The target is an HNH endonuclease: MNLTQASVREILHYNPVSGDFYWKPRAKHLFADNRAALTWNKKYPGKKAGSPDNKGYLRINIGGKKFKSHRLAWLYMHGYWPDVIDHINGVKDDNRISNLRSVSFKENMKNMPLKSSSSTGVTGVEARKEHGFYVASLTVDGKRKYLGSFKLLDDAKQARKEANSLYGFHENHGRSQ

The starting design is a 63-residue minibinder: MSDIEFYLKIFRGEAKKMSPEERKLTSEALKQEFKEENSDAPLFKEFEKEVDEILKKYEEKDQ

The site centres on the target's strand residues His13, Asn15, Tyr22 and Trp23. Loops add Pro16, Val17, Ser18, Lys24, Pro25, Pro45 and Gly46, while Arg9 and Tyr76 come from helices. The binder meets this mix of polar and nonpolar groups with the first two of its three helices.

All structures and outcomes here are computed, and none is measured. Each variant is built on the running best, initially the starting design, and compared with it.

## Variant 1: I10R and E22M

Problem: Are I10R and E22M likely to reinforce the interaction with the target?

Solution: No, they are predicted to undermine it badly. Binder Ile10, in helix 1, rests against target Tyr22 and Gly46, and binder Glu22, in helix 2, against target Val17. The variant cannot be placed reliably. A long, charged arginine may fit poorly in isoleucine's nonpolar seat, though either mutation could be responsible.

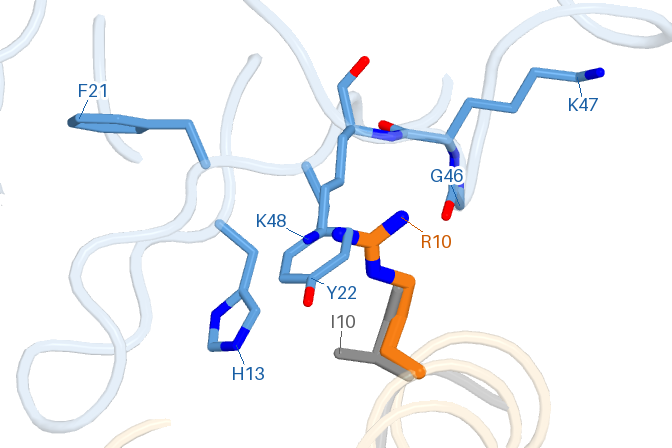
I10R overlaid on the earlier pose, with the old side chain gray, the new one orange, and target residues including Tyr22 and Gly46 blue. Here and below, any dashes link polar atoms that lie close in one sampled model; some don't hold up in repeat predictions, and the text doesn't count them.

## Variant 2: Y7H and K9Q

Problem: What would you expect Y7H and K9Q to do to binding strength?

Solution: Probably weaken it greatly, since the prediction finds no convincing bound arrangement. In helix 1, binder Tyr7 lies against target His13 and hydrogen-bonds to target Lys24, while binder Lys9 only grazes target Pro45. The shorter histidine might miss tyrosine's partners, but its effect is not isolated.

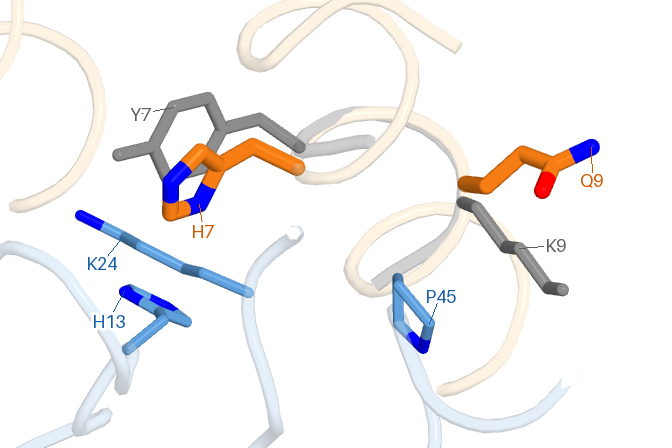
Y7H and K9Q on the earlier pose, with target His13, Lys24 and Pro45.

## Variant 3: S19N

Problem: Would the S19N variant lose grip on the target?

Solution: No, its predicted grip tightens, and S19N joins the running best. Neither serine nor asparagine at this binder loop position keeps lasting contact with the target, so the contacts do not explain the gain.

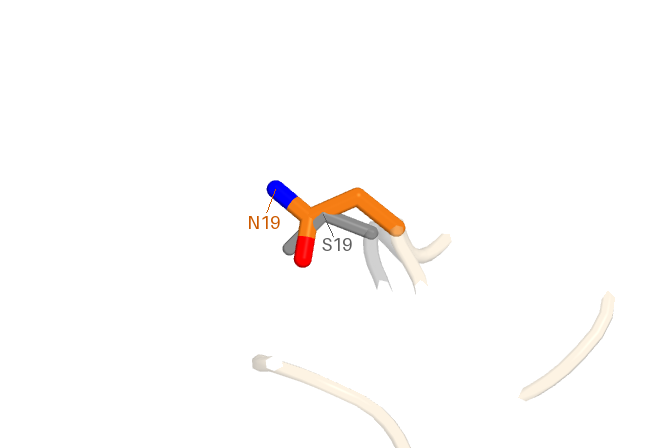
S19N, with no target residue near enough to draw.

## Variant 4: K9A and E50Q

Problem: Is the interaction likely to be reinforced by K9A and E50Q?

Solution: No, it is expected to suffer severely, and no dependable pose emerges. Binder Lys9 merely brushes target Pro45, and binder Glu50, in helix 3, has no regular target partner. Such sparse contacts leave the loss unexplained.

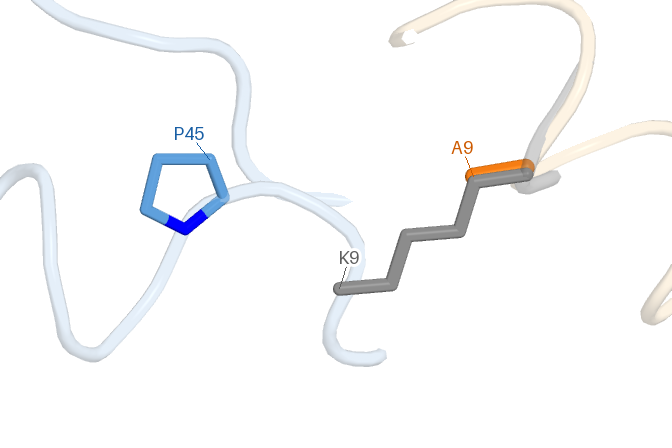
K9A on the earlier pose, beside target Pro45.

## Variant 5: L25Y and E37P

Problem: What, if anything, should L25Y and E37P do to binding?

Solution: Predicted binding falls sharply, leaving the binder's placement uncertain. In helix 2, binder Leu25 skims target Val17, and binder Glu37 forms a salt bridge with target Lys24. Proline removes that charge and may distort the helix, although the bulky tyrosine could also contribute.

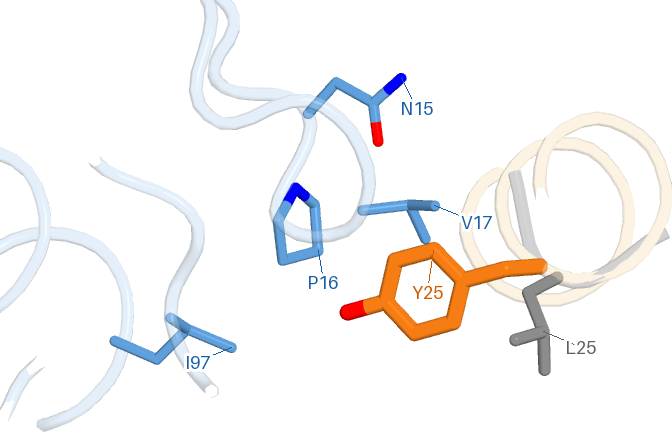
L25Y on the earlier pose, near target Asn15, Pro16 and Val17.

## Variant 6: F6V and T26F

Problem: Would a binder carrying F6V and T26F lose its hold?

Solution: Yes, its modelled hold loosens drastically, with no trustworthy pose. Binder Phe6, in helix 1, nestles among target His13, Trp23, Lys24, Pro25 and Gly46, a surface valine is probably too small to cover. Binder Thr26 lightly touches target Asn15 and Val17, where a phenylalanine might cause crowding.

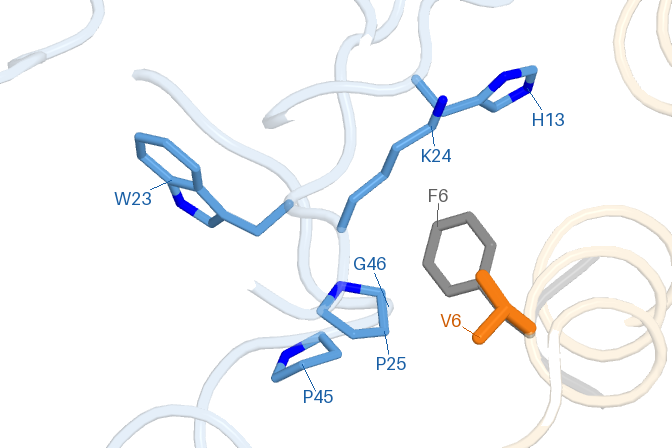
F6V on the earlier pose, among target His13, Trp23, Lys24 and Pro25.

## Variant 7: E14R and E37H

Problem: Are E14R and E37H likely to strengthen the interaction?

Solution: No, it is predicted to be far weaker, and the binder finds no clear position. Binder Glu14, in helix 1, hydrogen-bonds to target Asn15, Ser18 and Tyr22. Nearby target Asp20 makes a positive charge look attractive, but arginine cannot accept hydrogen bonds as glutamate does. E37H also gives up the charge facing target Lys24, so both may matter.

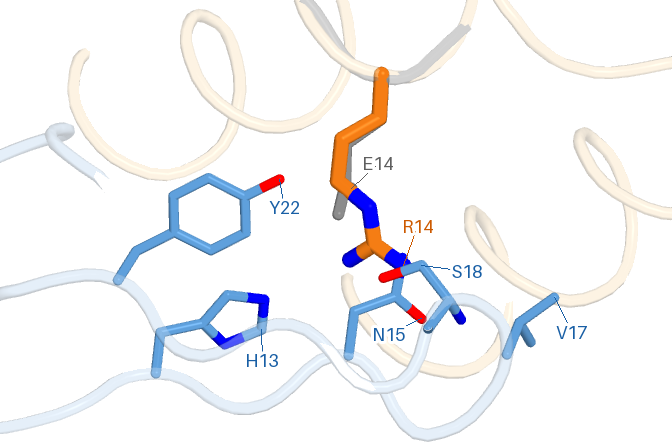
E14R on the earlier pose, facing target Asn15, Ser18 and Tyr22.

## Variant 8: K9V and E14T

Problem: How would you expect K9V and E14T to affect binding?

Solution: They are computed to weaken it greatly, again without a reliable complex. Threonine is probably too short to replace binder Glu14's bonds to target Asn15, Ser18 and Tyr22. Both new residues also branch at the beta carbon, which may destabilize helix 1.

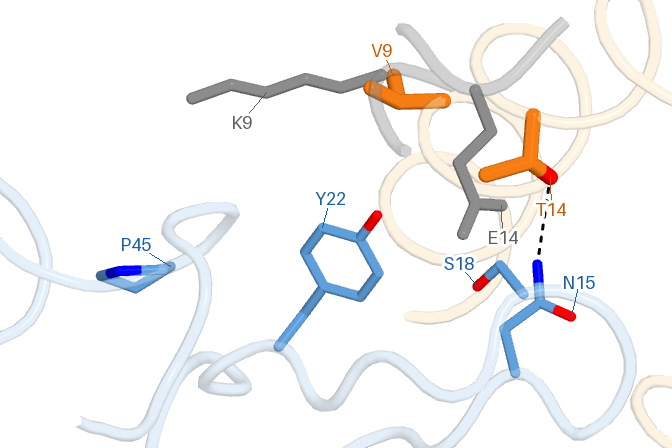
E14T and K9V with target Asn15, Ser18, Tyr22 and Pro45.

## Variant 9: F6I

Problem: Would F6I alone loosen the binder's grip?

Solution: Yes, the predicted grip is far looser, and no pose is convincing. This isolates binder Phe6. Isoleucine is also hydrophobic, so the patch around target Trp23 and Pro25 seems to need the shape of a flat phenyl ring.

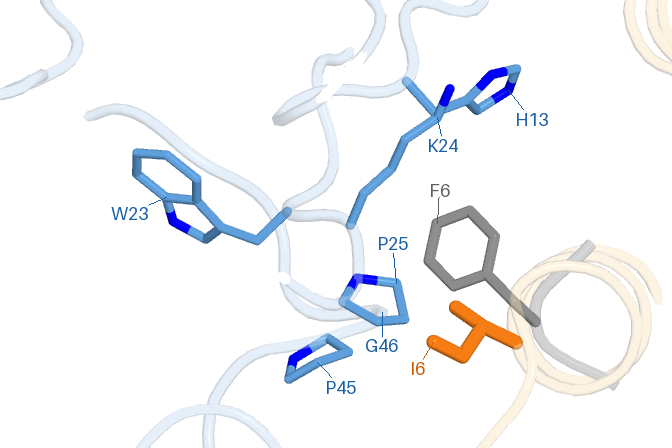
F6I on the earlier pose, among target His13, Trp23, Pro25 and Gly46.

## Variant 10: G13D and A29V

Problem: Is the interaction likely to be reinforced by G13D and A29V?

Solution: Yes, the predicted gain is large, and both mutations are carried forward. In helix 2, binder Val29 sits against target Pro16 as alanine does, perhaps covering the ring more fully. Binder Asp13 just reaches target Gly46, whereas glycine has no stable contact, and binder Lys9 now settles against Gly46 too. Neither mutation can take sole credit.

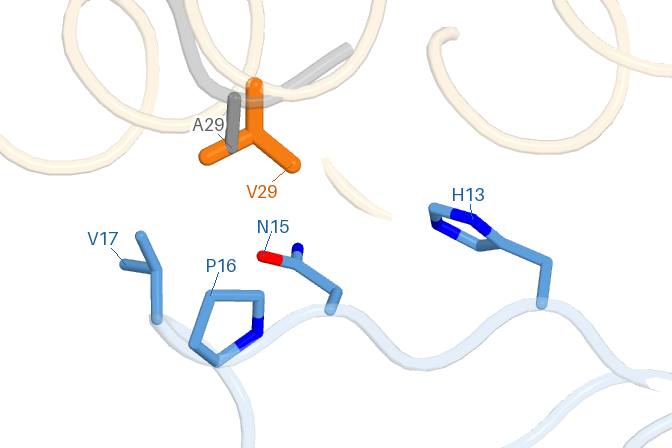
A29V beside target His13, Asn15, Pro16 and Val17.

## Variant 11: F6W and V29L

Problem: What should F6W and V29L do to binding strength?

Solution: They are expected to reduce it greatly. Binder Trp6 loses phenylalanine's contacts with target Trp23 and Gly46, and binder Tyr7 comes off target His13. Binder Leu29 keeps target Pro16 and adds target Tyr146. The larger ring appears to fit poorly, though leucine may share the blame.

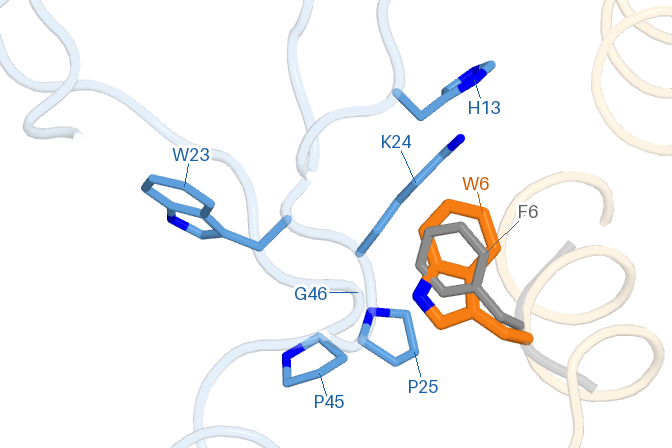
F6W with the old binder on the new pose, near target His13, Trp23 and Gly46.

## Variant 12: M1R and E37Q

Problem: Would the variant with M1R and E37Q lose grip?

Solution: Yes, its computed grip loosens. Binder Gln37 trades the salt bridge to target Lys24 for a hydrogen bond, presumably a weaker attraction. Binder Arg1 loses methionine's faint contact with target Pro25 and Pro45, and binder Lys9 leaves target Gly46.

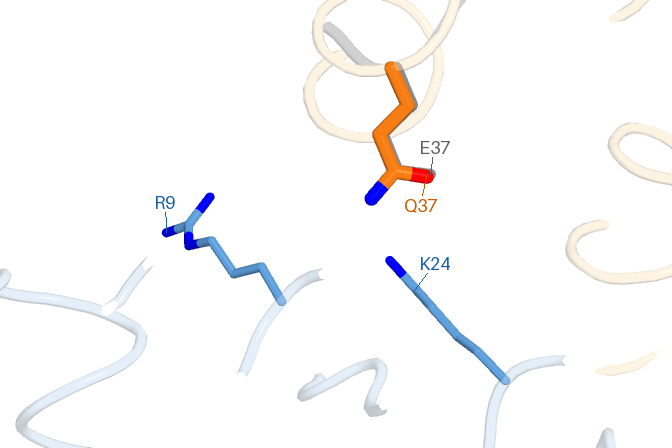
E37Q with target Arg9 and Lys24.

## Variant 13: M1K

Problem: Is M1K likely to reinforce the interaction?

Solution: No, it is predicted to undermine it. Like arginine, lysine at the binder's N-terminus loses touch with target Pro25 and Pro45, and binder Lys9 again slips off target Gly46. A charged side chain seems a poor match for these nonpolar prolines.

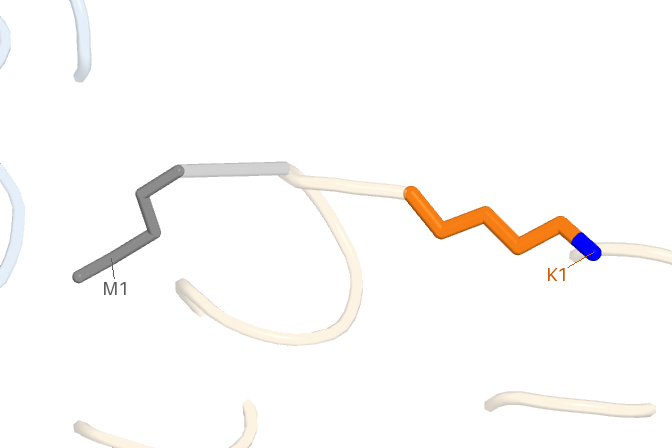
M1K with the old binder on the new pose and no target residue close enough to show.

## Variant 14: M1Y

Problem: What would you expect M1Y to do to binding?

Solution: Weaken it considerably, according to the prediction. Yet binder Tyr1 lies against target Pro25 and Pro45, which methionine only skims. The contacts do not account for the loss, and show that closer contact need not mean a better design.

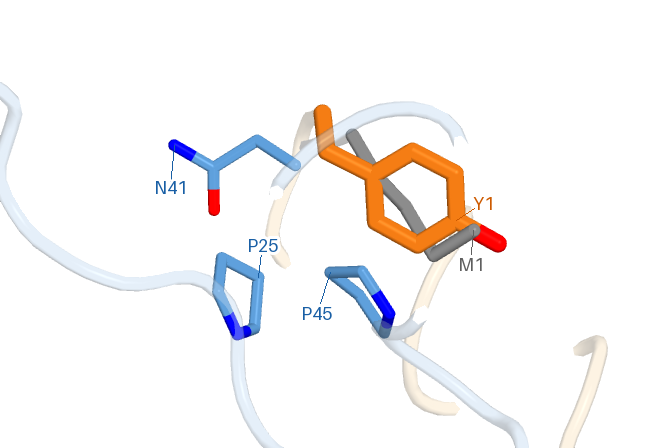
M1Y with the old binder on the new pose, near target Pro25, Asn41 and Pro45.

## Variant 15: L30I and K49R

Problem: Would L30I and K49R cost the binder some grip?

Solution: No, its predicted grip tightens, and both enter the running best. In helix 2, binder Leu30 leans on target His13, while isoleucine hardly meets it. Binder position 49, in helix 3, has no persistent target contact with either side chain. The contacts offer no clear reason for the gain.

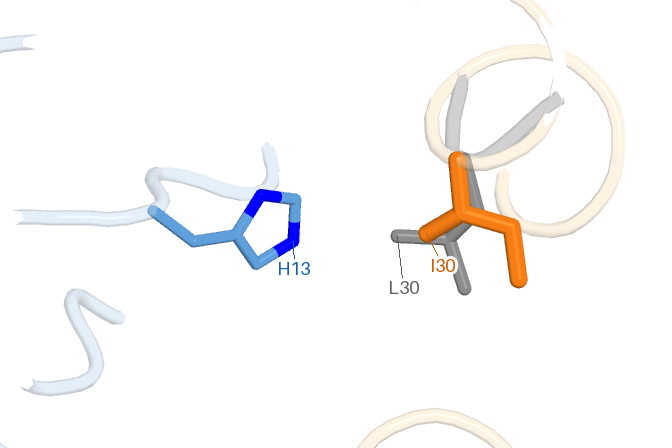
L30I with the old binder on the new pose, beside target His13.

## Variant 16: T26N and E36D

Problem: Are T26N and E36D likely to reinforce the interaction?

Solution: No, the modelled interaction is much weaker. Binder Thr26 by now both hydrogen-bonds to and rests against target Asn15, and asparagine keeps only the bond. The shorter binder Asp36 loses glutamate's slight contact with target Arg9.

The pose also shifts, parting binder Ile10 from target Gly46 and breaking binder Glu33's hydrogen bond to target His13. New contacts, including a salt bridge from binder Lys17 to target Asp20, apparently fail to compensate.

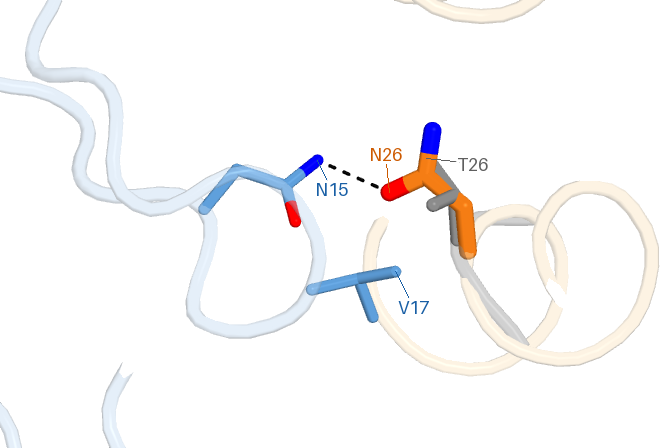
T26N with the old binder on the new pose, near target Asn15 and Val17.

## Variant 17: I10V

Problem: What, if anything, would I10V do to binding strength?

Solution: Probably nothing, as predicted binding is about the same, and the running best keeps isoleucine. Binder Val10 holds target Tyr22 but lets go of His13 and Gly46. Meanwhile binder Phe6 gains contact with target Tyr22, and binder Met1 with target Pro25, which may offset the missing carbon.

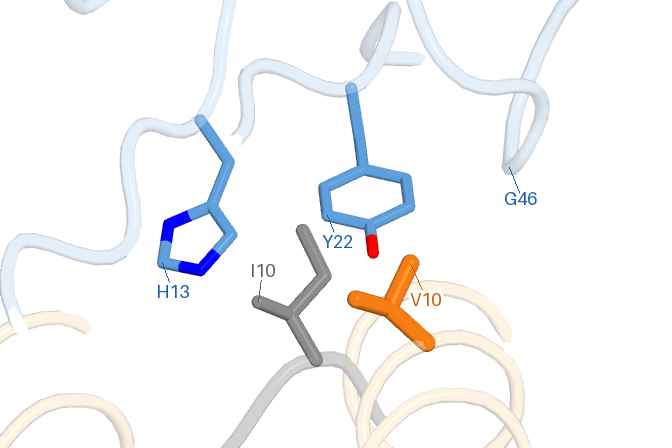
I10V with target His13, Tyr22 and Gly46.

## Variant 18: T26S and E37H

Problem: Would the binder lose grip with T26S and E37H?

Solution: Yes, its grip is predicted to loosen. Binder Ser26 keeps the hydrogen bond to target Asn15 but loses the packing, plausibly for want of threonine's methyl group. Binder His37 loses the salt bridge to target Lys24, although binder Glu33 takes it up. Binder Phe6 and Tyr7 also leave target His13, which binder Ile30 and Glu33 now press against.

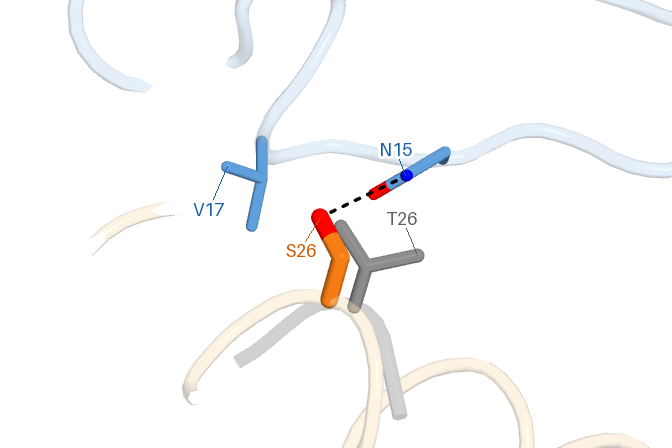
T26S beside target Asn15 and Val17.

## Variant 19: I10V and E22Q

Problem: Is the interaction likely to be reinforced by I10V with E22Q?

Solution: No, it is predicted to stay much as it is, and neither mutation is kept. Binder Val10 contacts target Tyr22 and Gly46 but not His13, and binder Phe6 again reaches target Tyr22. Binder Gln22 lies against target Val17 just as glutamate does, suggesting this contact needs no charge.

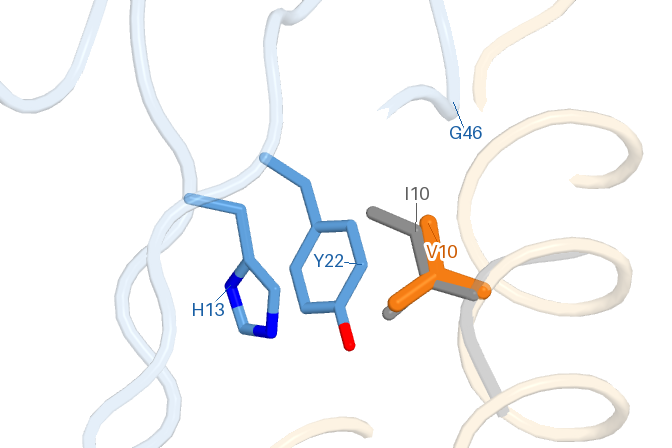
I10V with the old binder on the new pose, near target His13, Tyr22 and Gly46.

## What this target wants

The best design overall carries G13D, S19N, A29V, L30I and K49R, and is predicted to bind far better than the start: MSDIEFYLKIFRDEAKKMNPEERKLTSEVIKQEFKEENSDAPLFKEFEREVDEILKKYEEKDQ

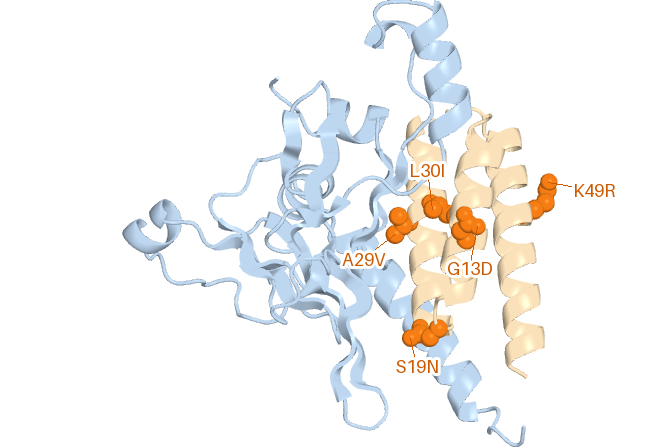
The final complex, with the target pale blue, the binder pale orange and the side chains that differ from the start as orange spheres.

In the binder's helix 1, the predictions favor phenylalanine at position 6, against target Trp23 and Pro25, and isoleucine or valine at 10, against target Tyr22. They also support keeping binder Tyr7 on target His13, and binder Glu14 bonded to target Asn15, Ser18 and Tyr22, though that evidence comes from paired mutations.

With the same caveat, the favored helix 2 has Thr26 on target Asn15, Val29 on target Pro16 and a negative Glu37 opposite target Lys24. Binder position 22 appears to accept glutamate or glutamine. Binder Glu33 hydrogen-bonds to target His13 and Tyr76, but is never varied.

The predictions argue against resizing binder Phe6, replacing binder Met1 with a positive residue or tyrosine, and giving up the glutamates at 14 and 37. They favor preserving this fitted centre while making modest changes around it, including at positions with no lasting target contact.